An alanine on a helix of the target, a DUF1413 domain-containing protein from Rhodobacterales, lay at the centre of the binding site, with several hydrophobic side chains of a nanobody (VHH) gathered around its methyl group. The structures and outcomes described here were computed, not measured.

Target sequence: MTSADRIPIEAALEVRPPGEFRLPELLSDWDGRPIGEKVRLGNAFLREVRKGAFAGIRDAGRKAASGHLYCKES

Starting nanobody sequence: EVQLVESGGGVVQPGGSLRLSCVASRIDFSGTVWAWYRQTPGNQRDWLATIFLVGRTEYADSVKGRFTVSRDNAKNTVYLQMNSLRPEDTALYYCRDLIRGYWGQGTLVTVSS

Predicted complex (target, then binder):
Amino acid sequence: MTSADRIPIEAALEVRPPGEFRLPELLSDWDGRPIGEKVRLGNAFLREVRKGAFAGIRDAGRKAASGHLYCKES
Amino acid sequence: EVQLVESGGGVVQPGGSLRLSCVASRIDFSGTVWAWYRQTPGNQRDWLATIFLVGRTEYADSVKGRFTVSRDNAKNTVYLQMNSLRPEDTALYYCRDLIRGYWGQGTLVTVSS
Repeated sequence: MTSADRIPIEAALEVRPPGEFRLPELLSDWDGRPIGEKVRLGNAFLREVRKGAFAGIRDAGRKAASGHLYCKES
Repeated sequence: EVQLVESGGGVVQPGGSLRLSCVASRIDFSGTVWAWYRQTPGNQRDWLATIFLVGRTEYADSVKGRFTVSRDNAKNTVYLQMNSLRPEDTALYYCRDLIRGYWGQGTLVTVSS
């Protein structure tokens, strides 16, 4: 995951309240991204979260109908 | 209506400096994260620098050490100090509210002898 990909994600996580979320909720330009980029970024984010790259963020251990769920801890 | 207005662009020789400003209105300036991007013709906008809520900054490798981002919450303004400018820095420079996705209209920087 490049810095250019990580920075908007980190910005969104900084301002969110604790709770569950999906990756598309973190990126205001998600809908305009190519589908291949959406897939690549989704896979990369899951790997980075599981490695502990985002402090206070964990894999929620389940999926919603609209994608993989994560949790921001306080 | 949210407005982001960049200024400070112009023509400068290699090795020169410029300071860009982006004045924001009708937005919670202190409650968002600010970034600078640049774009050359035929290319996507490239991320350059970000300043987070608590003042932490991040830079693209291509500008690290030469560019400095800062913010003044009292003036609703984000800045990009650009030093040691090179011809390849010639571009249209944009500020962006990373949380809400708003873009400014851009300010042109031309680095040429």

Residues are numbered sequentially along each chain, not by an antibody scheme. The central alanine, Ala11, shared the target's helical surface with Ile7, Glu10, Glu14 and Val15, while Ser28 and Asp29 lay in a loop. The nanobody approached the helix with all its CDRs and framework residue Trp47, and its CDR3 also reached the loop. Every substitution was made in the nanobody and judged against the best design up to that point, called the working design.

## Trial 1: I99L and G101Q

In CDR3, Ile99 rested against the target's Ala11 and Val15, and Gly101 grazed its Ser28. The model suggested that I99L with G101Q left affinity lower than before. Leu99 added a contact with target Ala12 and Gln101 lay against Asp29, so the new contacts did not explain the decline.

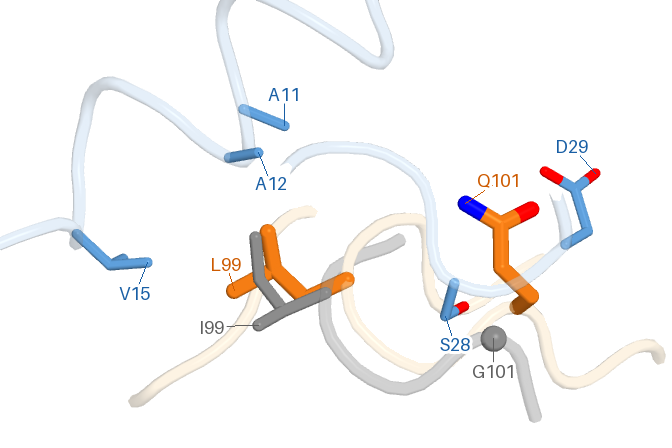
I99L and G101Q near Ala11, Ala12, Val15, Ser28 and Asp29, with old side chains gray, new ones orange and target residues blue. Here and below, any dashes link polar atoms that lie close in one sampled model; a bond that most other predictions lack is treated as absent in the text.

## Trial 2: T50F

T50F enlarged a CDR2 residue that leaned on the target's Ile7. Relative to the working design, predicted binding deteriorated sharply. The variant could not be placed with confidence. Since Trp47, Phe52 and Glu58 of the binder also surrounded Ile7, there was probably no room for another ring.

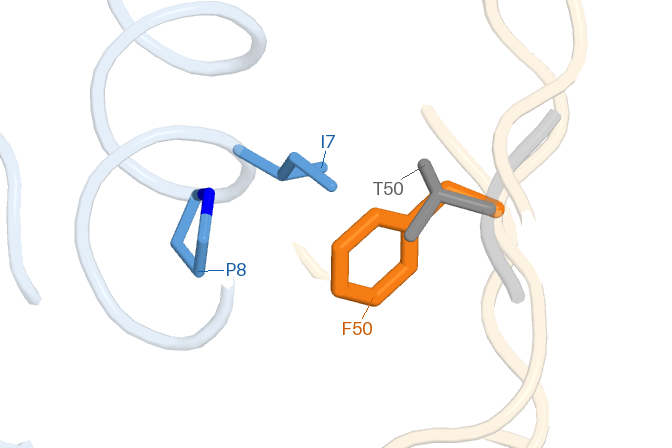
T50F beside target Ile7 and Pro8.

## Trial 3: I99Y

I99Y put an aromatic ring where isoleucine had met the target's Ala11 and Val15. With it, the modelled association seemed to deteriorate greatly, and no reliable pose emerged. A long, rigid, hydroxyl-tipped side chain may have fitted this small nonpolar patch poorly.

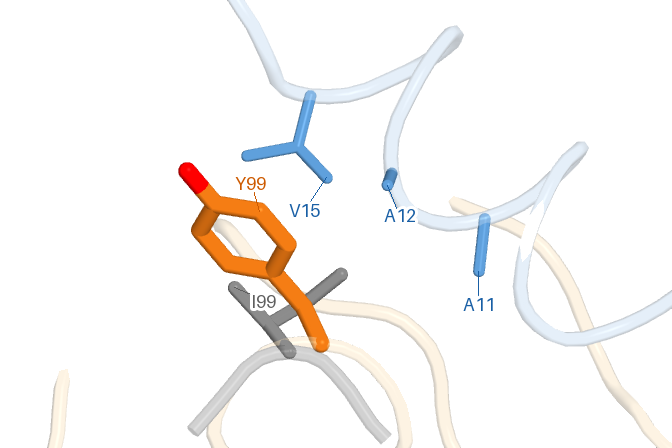
I99Y with target Ala11, Ala12 and Val15.

## Trial 4: G101T

Gly101 made only glancing contact with the target's Ser28. With G101T, computed binding weakened. Threonine likewise only brushed Ser28, and its branched side chain may have restricted the CDR3 backbone without earning a hydrogen bond in return.

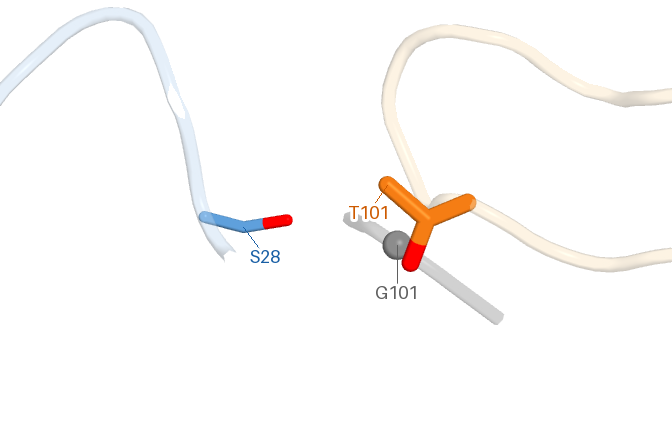
G101T next to target Ser28.

## Trial 5: T50A and F52T

Both substitutions shrank CDR2 side chains: Thr50 touched the target's Ile7, and Phe52 spanned Ile7, Glu10, Ala11 and Glu14. The pair was expected to lower affinity considerably, and the model settled on no clear arrangement. Loss of the ring's broad cover of the helix was a plausible cause, although T50A could have contributed.

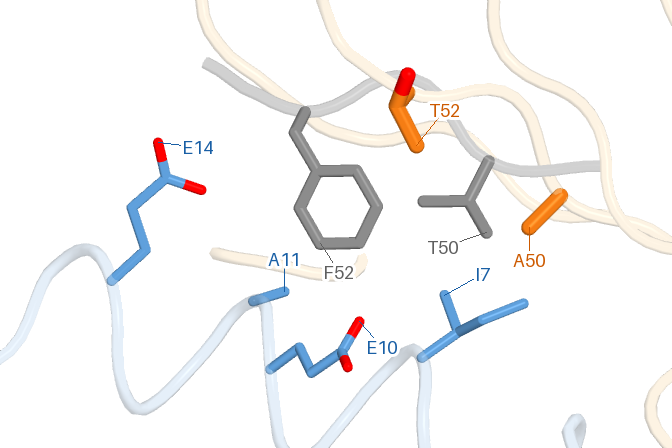
F52T and T50A against target Ile7, Glu10, Ala11 and Glu14.

## Trial 6: L53V and I99L

Leu53 in CDR2 lay against the target's Glu14 and Val15 and made a backbone hydrogen bond to Glu14, while Ile99 covered Ala11 and Val15. The model suggested that L53V with I99L left affinity about where it was, and the working design was retained. Val53 kept the hydrogen bond but lost Val15; Leu99 added Ala12, and the binder's Val54 settled against Glu14. Gains and losses may have balanced.

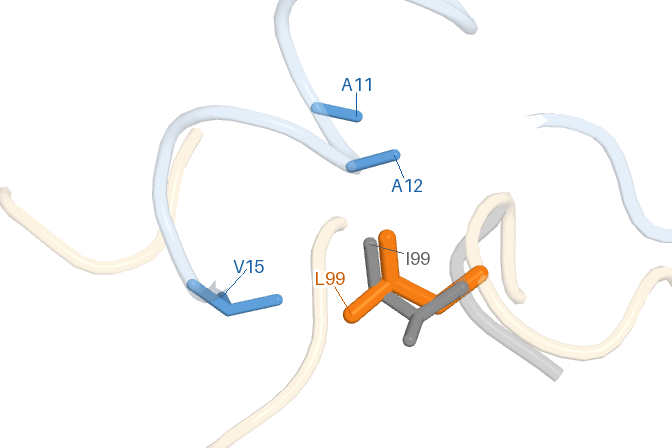
I99L with target Ala11, Ala12 and Val15.

## Trial 7: R56Q

R56Q removed the positive charge of a CDR2 residue that formed a salt bridge with the target's Glu10. Compared with the working design, predicted binding deteriorated. Gln56 made no lasting contact with the target, which suggested that a shorter, neutral amide could not replace the charge pairing.

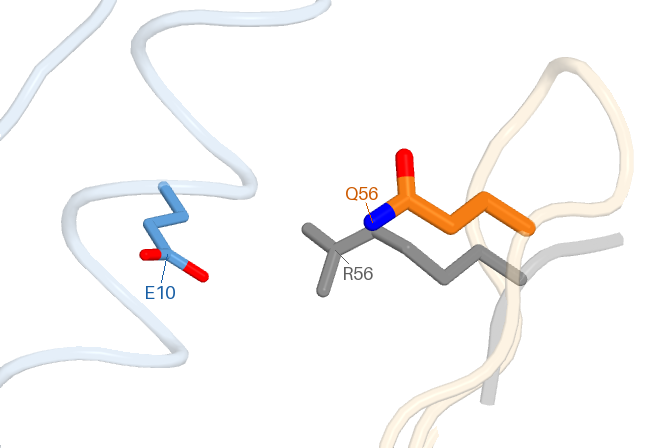
R56Q opposite target Glu10.

## Trial 8: V33L and I99W

Val33 in CDR1 and Ile99 in CDR3 both touched the target's Ala11, with Ile99 also reaching Val15. With V33L and I99W, the computed association seemed to deteriorate severely, leaving the pose uncertain. Added bulk around the alanine probably held the surfaces apart, echoing I99Y, though neither substitution was tested alone.

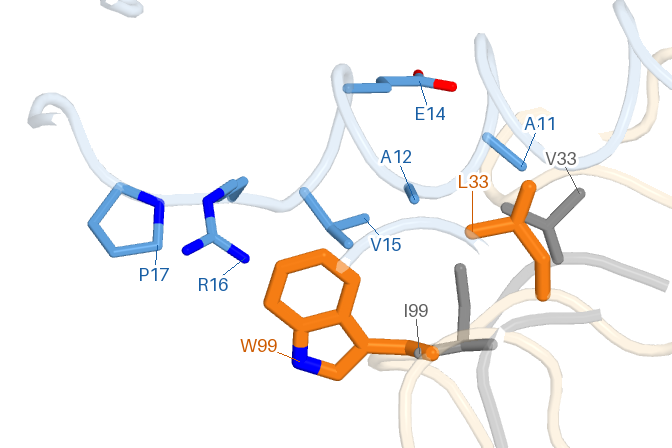
I99W and V33L near target Ala11, Ala12, Glu14 and Val15.

## Trial 9: F52I and E58W

Phe52 stretched along the target helix from Ile7 to Glu14, and Glu58, also in CDR2, touched Ile7. With F52I and E58W, predicted binding weakened greatly. No dependable complex was obtained. Isoleucine may have lacked the ring's flat breadth, tryptophan may have crowded Ile7, or both.

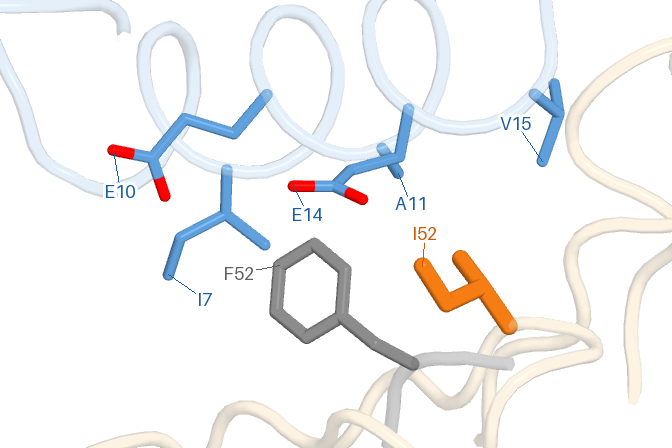
F52I beside target Ile7, Glu10, Ala11, Glu14 and Val15.

## Trial 10: V33T and L98W

Val33 and the CDR3 residue Leu98 both rested on the target's Ala11. V33T with L98W was expected to lower affinity substantially, and the binder's position became ill defined. A hydroxyl and a large indole had entered a close nonpolar contact, and either could have disrupted it.

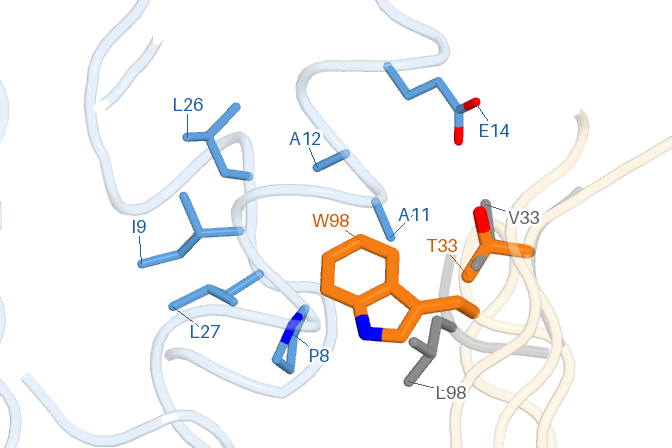
L98W and V33T, superimposed on the earlier design's pose, near target Pro8, Ala11, Ala12 and Leu26.

## Trial 11: G31E and F52V

Gly31 in CDR1 skimmed the target's Val15, while Phe52 covered the helix around Ala11. The model suggested that G31E with F52V left affinity far lower than before, with no trustworthy pose. Removal of the ring again coincided with a large loss, but adding a negative charge near an acidic helix may also have been costly.

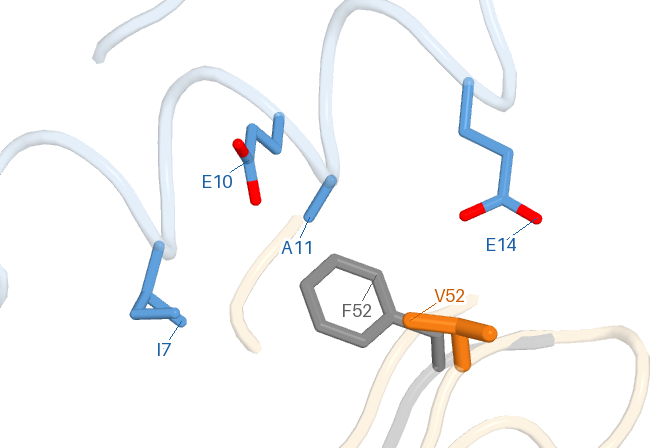
F52V with target Ile7, Glu10, Ala11 and Glu14.

## Trial 12: R100T and G101S

Arg100 and Gly101 in CDR3 each had only marginal contact with the target's Ser28. Relative to the working design, R100T with G101S improved predicted binding, and both were carried forward. Ser101 formed a hydrogen bond to Ser28, as did the backbones of Thr100 and Ile99. Small polar residues apparently let CDR3 lie closely along the target loop, although the credit belonged to the pair.

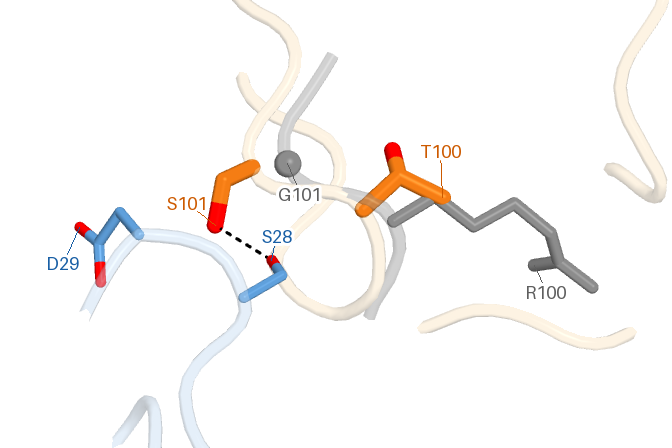
G101S and R100T beside target Ser28 and Asp29.

## Trial 13: G31Y and L98G

Gly31 sat at the fringe of the target's Val15, and Leu98 pressed on its Ala11. With G31Y and L98G, the modelled association seemed to deteriorate drastically, and no convincing placement was found. Removing the leucine side chain probably left a cavity beside Ala11, though the tyrosine may also have obstructed the approach.

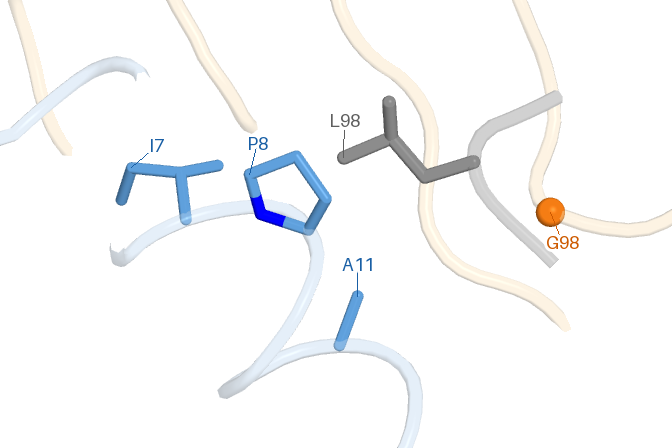
L98G, superimposed on the earlier design's pose, near target Ile7, Pro8 and Ala11.

## Trial 14: R56L

Arg56 paired with the target's Glu10. With R56L, computed binding weakened steeply, and the model could not position the binder reliably. As with glutamine, the salt bridge was no longer possible; leucine may have fared worse still because it offered the carboxylate no polar partner at all.

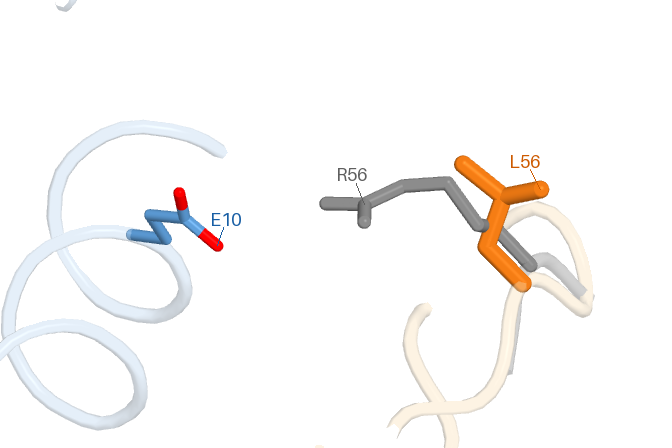
R56L opposite target Glu10.

## Trial 15: S101I

Ser101 was hydrogen bonded to the target's Ser28. S101I was expected to lower affinity by a wide margin. Ile101 hardly reached Ser28, the backbone bonds from binder Ile99 and Thr100 disappeared, and the salt bridge between binder Arg96 and target Asp29 broke. A bulky, branched side chain here seemed to displace this whole stretch of CDR3.

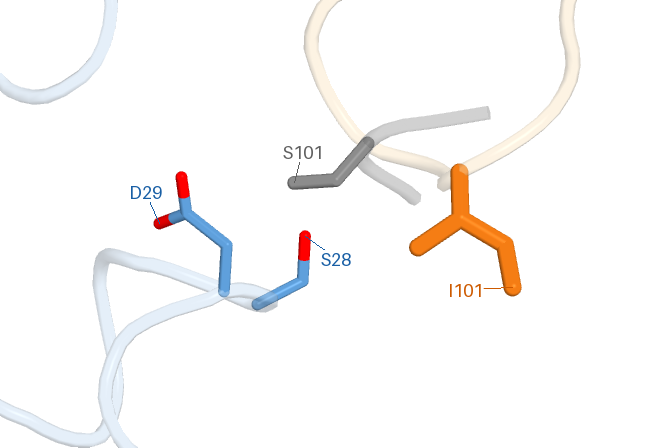
S101I beside target Ser28 and Asp29.

## Trial 16: L53R and S101G

Leu53 touched the target's Glu14 and Val15, and Ser101 bonded to its Ser28. The model suggested that L53R with S101G left affinity lower than before. Arg53 kept the backbone bond to Glu14 and the Val15 contact, but no longer packed against Glu14 and formed no salt bridge. Gly101 bonded to Ser28 through its backbone, while Ile99 lost its own bond. Either loss could have accounted for the result.

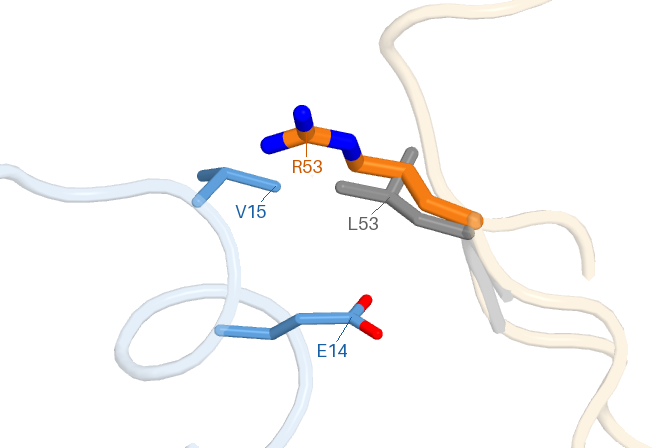
L53R with target Glu14 and Val15.

## Trial 17: V54S

V54S replaced a CDR2 residue that only just reached the target's Glu14. Against the working design, predicted binding improved, and the substitution was kept. Ser54 made a backbone hydrogen bond to Glu14. Because the bond came from the main chain, the benefit probably arose from a smaller, unbranched residue letting the loop approach the glutamate.

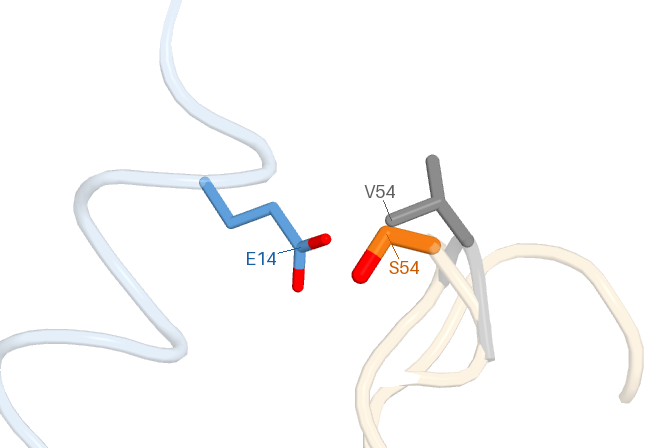
V54S next to target Glu14.

## Trial 18: L98I

L98I exchanged the leucine on the target's Ala11 for its isomer. With it, the computed association seemed to deteriorate markedly. Ile98 still met Ala11 and added target Pro8, but binder Ser101 lost a contact it had by then made with Asp29. Branching closer to the backbone may have shifted CDR3, although these modest changes did not fully explain so large a decline.

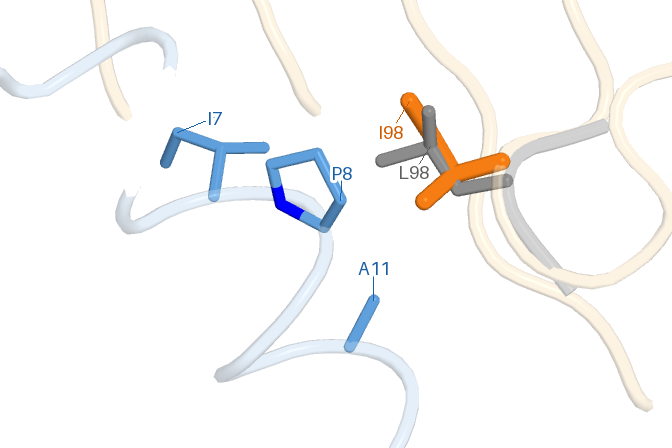
L98I with target Ile7, Pro8 and Ala11.

## Trial 19: S54R and S101Y

Ser54 bonded through its backbone to the target's Glu14, and Ser101 bonded to Ser28 while touching Asp29. With S54R and S101Y, predicted binding weakened greatly. Arg54 merely grazed Glu14. Tyr101 lay against Asp29, but the hydrogen bonds to Ser28 and the Arg96 salt bridge were gone. The resemblance to S101I suggested that tyrosine had dislodged CDR3, with Arg54 possibly adding to the loss.

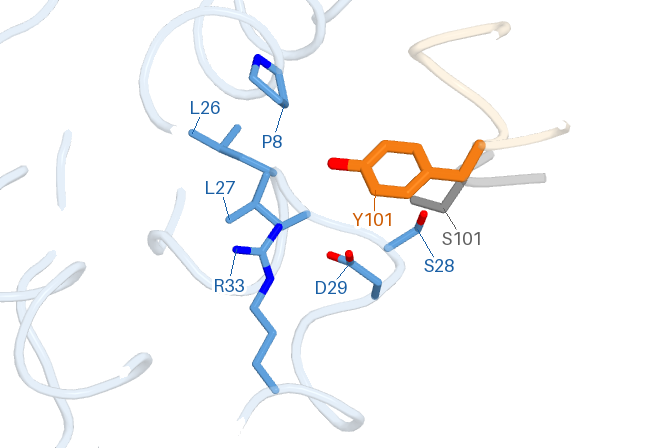
S101Y near target Pro8, Leu27, Ser28, Asp29 and Arg33.

## The final design and the site's preferences

The best design overall carried V54S, R100T and G101S. It was predicted to bind far better than the starting nanobody, with moderate confidence in the modelled interface.

Final nanobody sequence: EVQLVESGGGVVQPGGSLRLSCVASRIDFSGTVWAWYRQTPGNQRDWLATIFLSGRTEYADSVKGRFTVSRDNAKNTVYLQMNSLRPEDTALYYCRDLITSYWGQGTLVTVSS

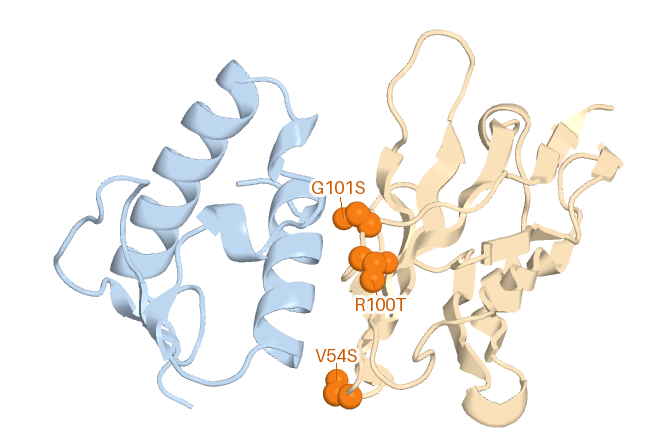
The final complex, with the target pale blue, the binder pale orange and side chains that differ from the start shown as orange spheres.

On the target helix, the predictions favored a closely fitted nonpolar surface: binder Val33, Leu98 and Ile99 around Ala11, Thr50 against Ile7, and Phe52 across the helix face. Every variant lacking that ring fared badly, though each carried a second substitution. Position 98 preferred leucine even to isoleucine, whereas leucine at 99 was tolerated alongside Val53. Trp47, which covered target Ser3, Ala4 and Ile7, was never varied.

At the polar margins, the predictions favored arginine at 56 for the target's Glu10, and backbone hydrogen bonds to Glu14 from Leu53 and a small Ser54. The target loop was best served by Thr100 and Ser101 together at Ser28, with Arg96 paired to Asp29. The changes to avoid, by the same predictions, were aromatic rings at 50 or 99, loss of the charge at 56, and branched or bulky side chains at 101.